Interviewer: A glutamate lies on a strand at this site, with a histidine from our nanobody resting against it. The target is a cupin domain-containing protein from a Verrucomicrobiota bacterium: MPDITIKNLDEMERYAGSFQHGQQFFFAGKSLGLCTLGMNAIRMPPHWDHYPEHDHAADNEEELYIPLEGSGTLHAEGHTYPMQRGFLIRVGAATKRKIVPGPEGMTLLVLSNRPDSG

The starting nanobody is: QVQLQESGGGLVQPGGSLRLSCAASGSISGDYAMGWYRQAPGKQREPVAISNSYGSLRYAEPVKGRFTISRDNAQNKVYLQMNSLKPEDTAVYYCWLRLRHLGLESWGQGTQVTVSS

The predicted pose of the binder on its target:
Amino acid sequence: MPDITIKNLDEMERYAGSFQHGQQFFFAGKSLGLCTLGMNAIRMPPHWDHYPEHDHAADNEEELYIPLEGSGTLHAEGHTYPMQRGFLIRVGAATKRKIVPGPEGMTLLVLSNRPDSG
Amino acid sequence: QVQLQESGGGLVQPGGSLRLSCAASGSISGDYAMGWYRQAPGKQREPVAISNSYGSLRYAEPVKGRFTISRDNAQNKVYLQMNSLKPEDTAVYYCWLRLRHLGLESWGQGTQVTVSS
């Protein structure tokens, strides 16, 4: 049998902790058994304002954001950038970022590589 | 949120060693980065050692070669082995955890490390 894993987003394990606020966080990489890539998905309701602002300076993690549905805005260091289906958005590790979904919410796929060991 | 509790701080002479421990109230395997920050009096909190969710390690330059981070995902713990301690390592050490891609953070209450003769 080929080494292939196929799962619908709604089949994936979700974050079940107290931080809910209406979002759904899917452990996509874990659900698919990814070994060398980090990947998760976040389904954010309209105007959800609880995305923690943060950077990855301490762990040197570059992140790629891929909107799957809906739209939103990336806020980074005083600038704003549109996020919508078809956009591929790279954010460098040192860049502080916050994401705000728009009026229809946004489902966002997030990927990262393994950080270099420095 | 995951709750964190540090232990192992204390008073030690220069050149001595301490081992800090941090217990997490839930699973820390998979998509969690964990690590240690410290804050000296009058200074900003700074990263010391980070273990990401897939095992890559990063250390602040002042502690490279002297401090070692490790994690025990089965027991939901992370450790900081601190060797060759110096007076400038005196600080409150905080355990830190972050869910990758969402950026949700949890912090311990801190444990004091004092390096003094």

How should I read what follows?

Designer: Every structure and outcome is a model's prediction, with no binding measured. Numbering runs sequentially along each chain, without an antibody scheme. Changes are always in the binder, and I label target residues as such. Each round is compared with the baseline, the best design so far.

Interviewer: Round one combines I50Y and Y54H in CDR2 with G103H in CDR3. How does affinity compare?

Designer: Predicted affinity is comparable, so the baseline stays. The new histidines hydrogen-bond to target R114 and H54 respectively, but Y50 loses isoleucine's contact with target A58. Gains and losses may cancel.

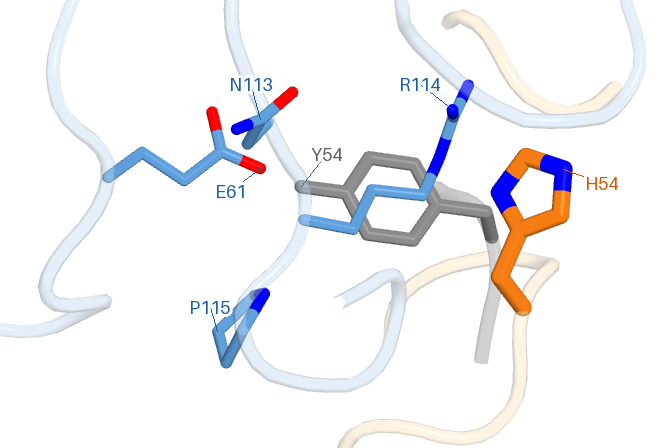
Y54H near target E61, R114 and P115, with the old side chain gray, the new one orange and target residues blue. The close-ups each come from a single predicted structure, whose polar contacts are dashed; some don't hold up in repeat predictions, and the text doesn't count them.

Interviewer: What does R58N, in CDR2, do to the complex?

Designer: It strengthens it in the model and becomes the baseline. Arginine touched target D59 and N60 and hydrogen-bonded to target A58's backbone, while asparagine only rests against target D59. Those contacts don't explain the gain.

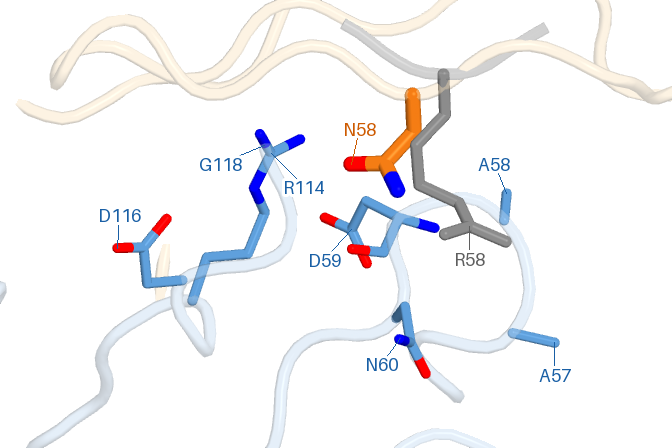
R58N beside target A58, D59 and N60.

Interviewer: Does L102K, in CDR3, affect binding?

Designer: Predicted binding weakens sharply, and leucine stays. It nestled among target F19, F25, Y51 and P52. Lysine finds hydrogen bonds to target Q23 and F19's backbone, but leaves target Y51 and P52. This greasy patch probably accommodates a charge poorly.

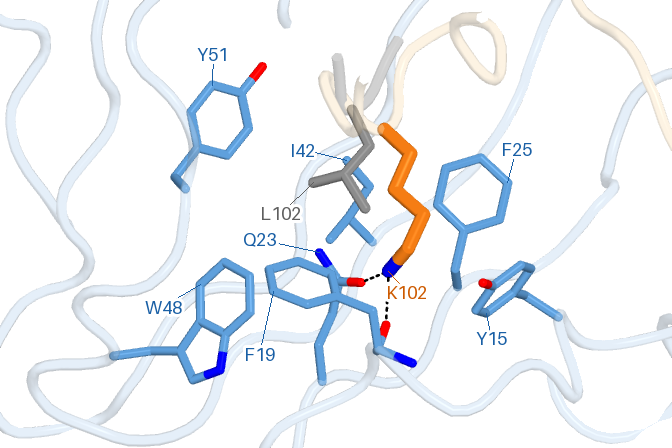
L102K among target F19, Q23, F25 and Y51.

Interviewer: Suppose we make S56G in CDR2, plus R100G and G103I in CDR3.

Designer: Expected affinity is far lower, so none is kept. I103 meets target Y51, P52 and H54, but G56 loses a hydrogen bond to target R114, and G100 gives up a salt bridge to target E61 and a hydrogen bond to target S112. The glycines may also loosen the loops, though no change is isolated.

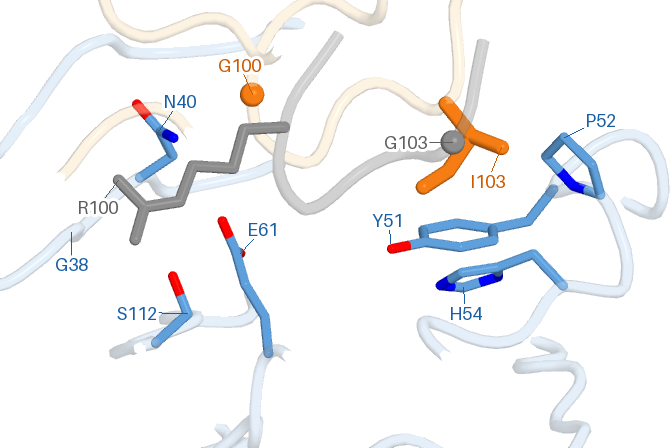
R100G and G103I with target Y51, P52, H54, E61 and S112.

Interviewer: What does H101M, in CDR3, do?

Designer: It weakens the modelled complex, so histidine stays. This is the residue lying against the glutamate, target E63, and it hydrogen-bonds to target N40 and S112. Methionine fills much the same space without those interactions, suggesting the pocket needs polar partners as well as bulk.

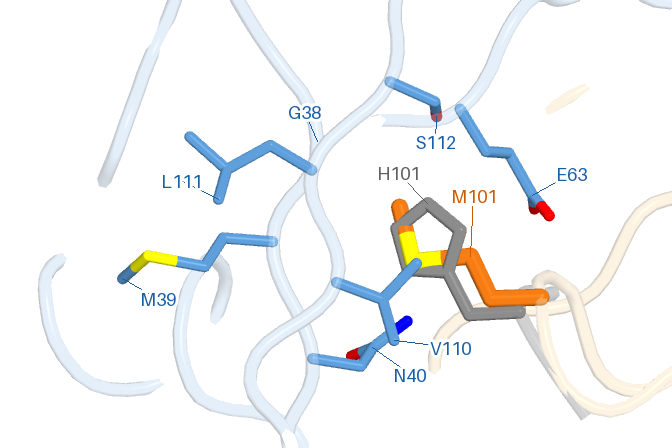
H101M among target N40, E63, V110 and S112.

Interviewer: Does G103P affect binding?

Designer: It seems to: predicted binding improves, giving a new baseline. Glycine only grazed target P52 and H54, whereas proline sits against both and target Y51. Histidine and isoleucine reached those residues too, in combinations that brought no gain, so proline's stiffening of CDR3 may also matter.

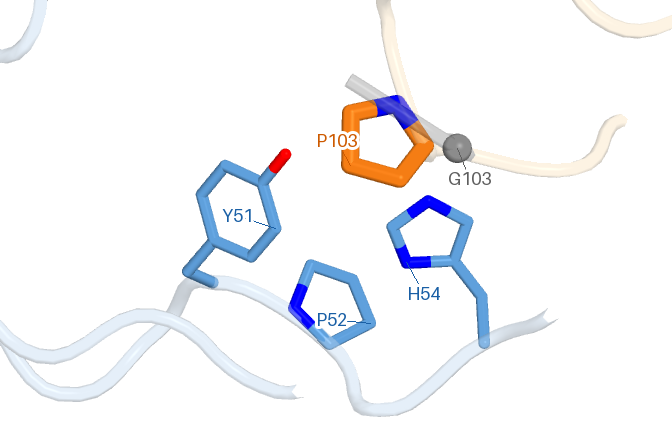
G103P beside target Y51, P52 and H54.

Interviewer: How does a version with S27Y and G30P in CDR1, and R98N in CDR3, compare?

Designer: Its predicted affinity is much lower, and it is dropped. Y27 gains contact with target E13 and F27, but P30 has no lasting partner and binder S29 loses its hydrogen bonds. N98 forfeits arginine's salt bridge to target D59 and hydrogen bonds to target D55 and H56. That loss is a plausible cause, though untested alone.

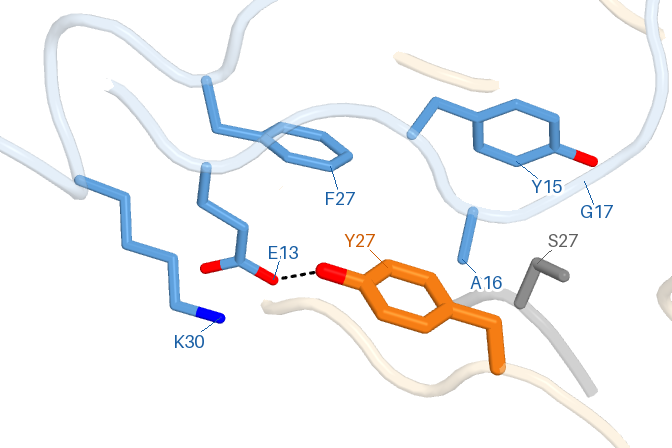
S27Y near target E13, Y15 and F27.

Interviewer: What does D31R, in CDR1, do to the complex's strength?

Designer: Nothing notable in the model, so the baseline stands. Neither side chain holds on to the target here. Elsewhere, binder Y54 gains hydrogen bonds to target G38 and S112, while binder R100 loses its salt bridge.

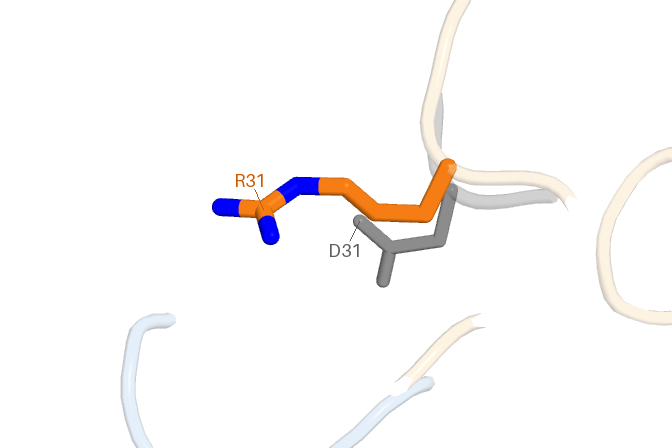
D31R, with no target residue close enough to draw.

Interviewer: Does L99M, in CDR3, affect binding?

Designer: The prediction suggests not, and leucine remains. Both flexible, nonpolar side chains lie against target Y15 and F27, so those rings seem to accept either.

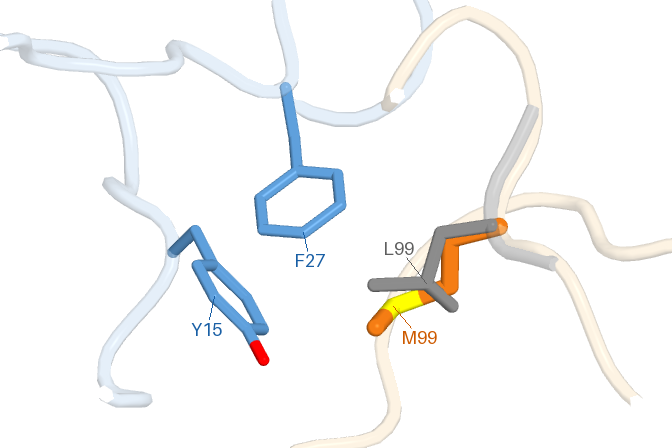
L99M against target Y15 and F27.

Interviewer: And affinity with I50M?

Designer: It is predicted to be lower, so isoleucine stays. Isoleucine rested on target A58 and D59. Methionine only brushes target A58, and the binder's framework P47 loses that contact too. The branched shape may fit better, although tyrosine's poorer contact was tolerated in round one's combination.

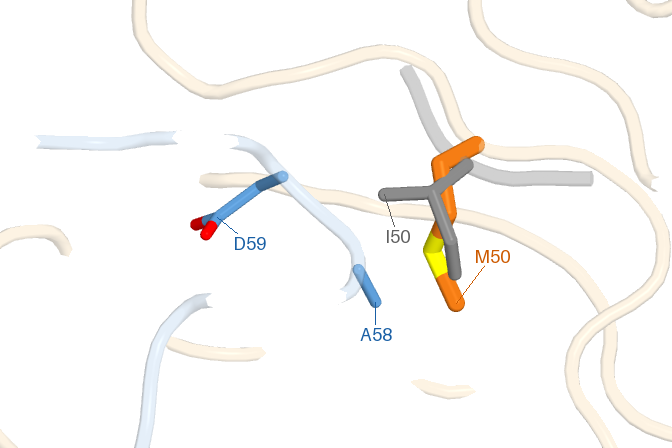
I50M beside target A58 and D59.

Interviewer: What does L104I, in CDR3, do?

Designer: Computed strength hardly moves, and we keep leucine. Either isomer offers a nonpolar surface to target F19.

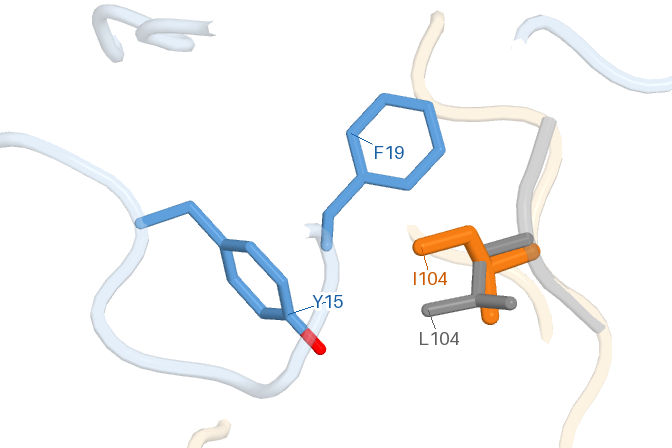
L104I near target Y15 and F19.

Interviewer: Do D31R, Y54F and R100L together affect binding?

Designer: Predicted binding improves, and all three enter the baseline. R31 now hydrogen-bonds to target C35's backbone. Tyrosine bonded to target N60's backbone and touched target R114 and P115, whereas F54 lies along target G38, S112, N113 and R114. L100 keeps the backbone bond to target N40 but drops the salt bridge to target E61, which binder N52 and S53 now engage. D31R alone was neutral earlier, but I can't apportion the credit.

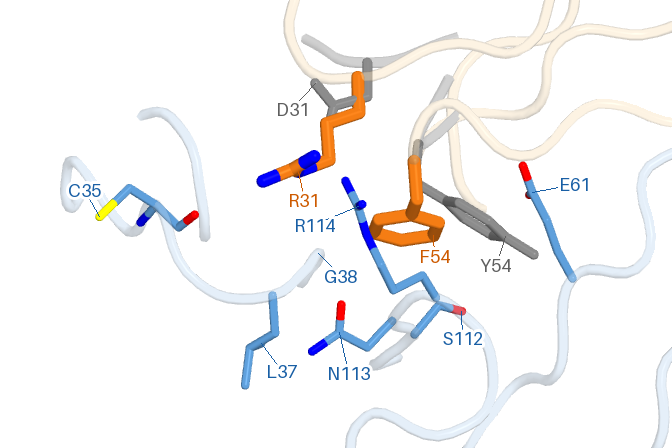
Y54F and D31R near target C35, G38, S112, N113 and R114.

Interviewer: How does N58I compare?

Designer: Expected affinity is roughly unchanged, so asparagine stays. By now it only skims the target's loop around D59. Isoleucine sits more closely against that aspartate, to no apparent benefit.

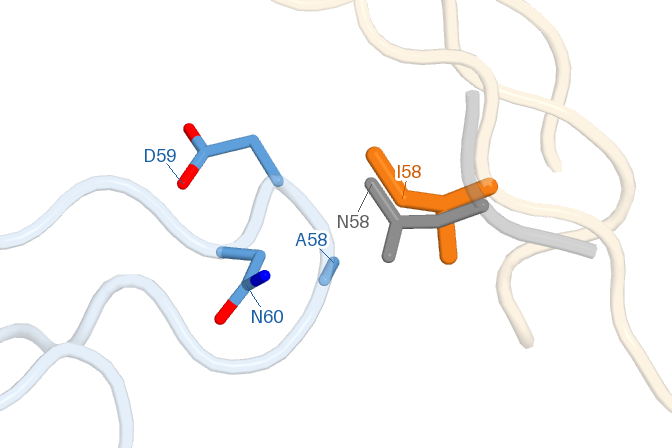
N58I beside target A58, D59 and N60.

Interviewer: What does F54S do to the complex?

Designer: It weakens it in the prediction, so phenylalanine remains. Serine still reaches target R114 but leaves target G38, S112 and N113, and binder S53 loses its backbone bond to target E61. A ring probably covers this surface better.

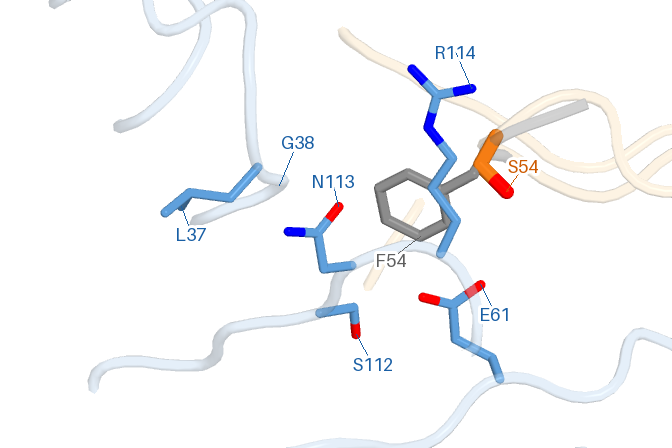
F54S near target G38, E61, S112 and R114.

Interviewer: Do L99M, L102M and L104E affect binding?

Designer: Together they don't appear to in the model, and the baseline holds. M99 lets go of target F27, but M102 picks it up while retaining target Y15, F19 and F25. E104 largely withdraws from the rings, which suggests that position is more forgiving than 102.

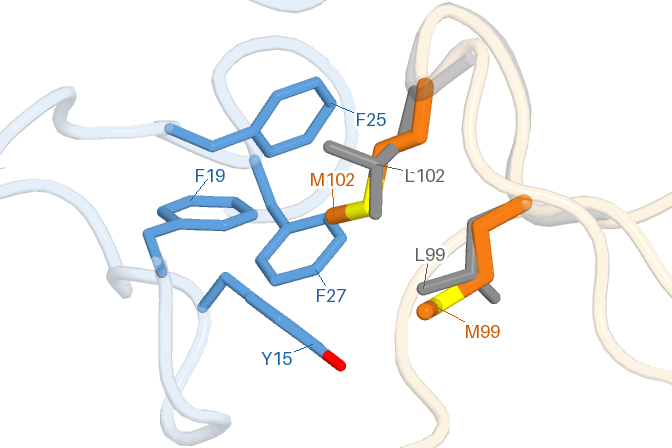
L102M and L99M among target Y15, F19, F25 and F27.

Interviewer: And with S29T, in CDR1?

Designer: Predicted affinity is similar, so serine stays. Threonine keeps the contact with target F27 and the hydrogen bond to target K30. Losing the bond to target E13 seems to cost little.

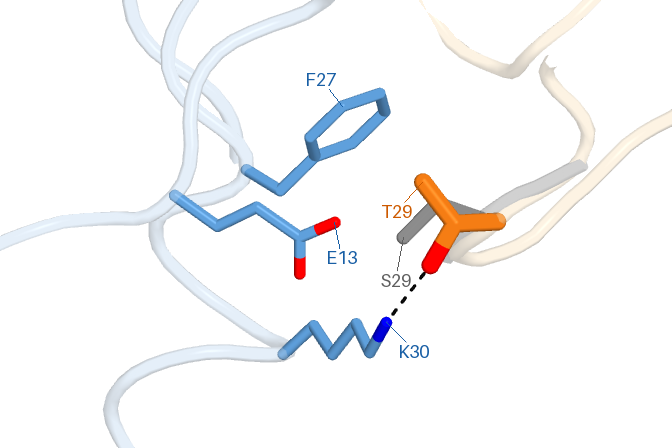
S29T near target E13, F27 and K30.

Interviewer: Which design comes out best overall?

Designer: The one from round twelve, carrying D31R, Y54F, R58N, R100L and G103P. It is predicted to bind far better than the start, with a confidently modelled interface: QVQLQESGGGLVQPGGSLRLSCAASGSISGRYAMGWYRQAPGKQREPVAISNSFGSLNYAEPVKGRFTISRDNAQNKVYLQMNSLKPEDTAVYYCWLRLLHLPLESWGQGTQVTVSS

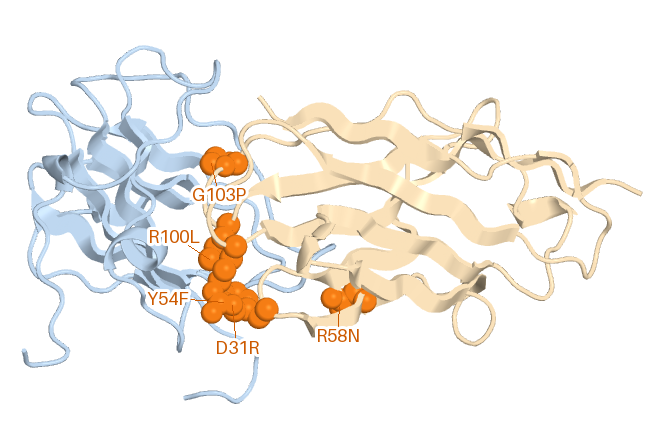
The final complex, with the target pale blue, the binder pale orange and side chains differing from the start as orange spheres.

Interviewer: So what does this target want from a binder?

Designer: The predictions favor a CDR3 with histidine at 101, hydrogen-bonding to target N40 and S112, and nonpolar side chains at 99 and 102 against the target's aromatic patch. They favor proline at 103, beside target Y51, P52 and H54, and probably arginine at 98, paired with target D59. In CDR2 they prefer isoleucine at 50, a ring at 54, and asparagine or isoleucine over arginine at 58. Position 100 can do without its charge, and 29 and 104 tolerate some variation. They argue against lysine at 102, methionine at 50 or 101, serine at 54 and, less certainly, glycines at 56 and 100.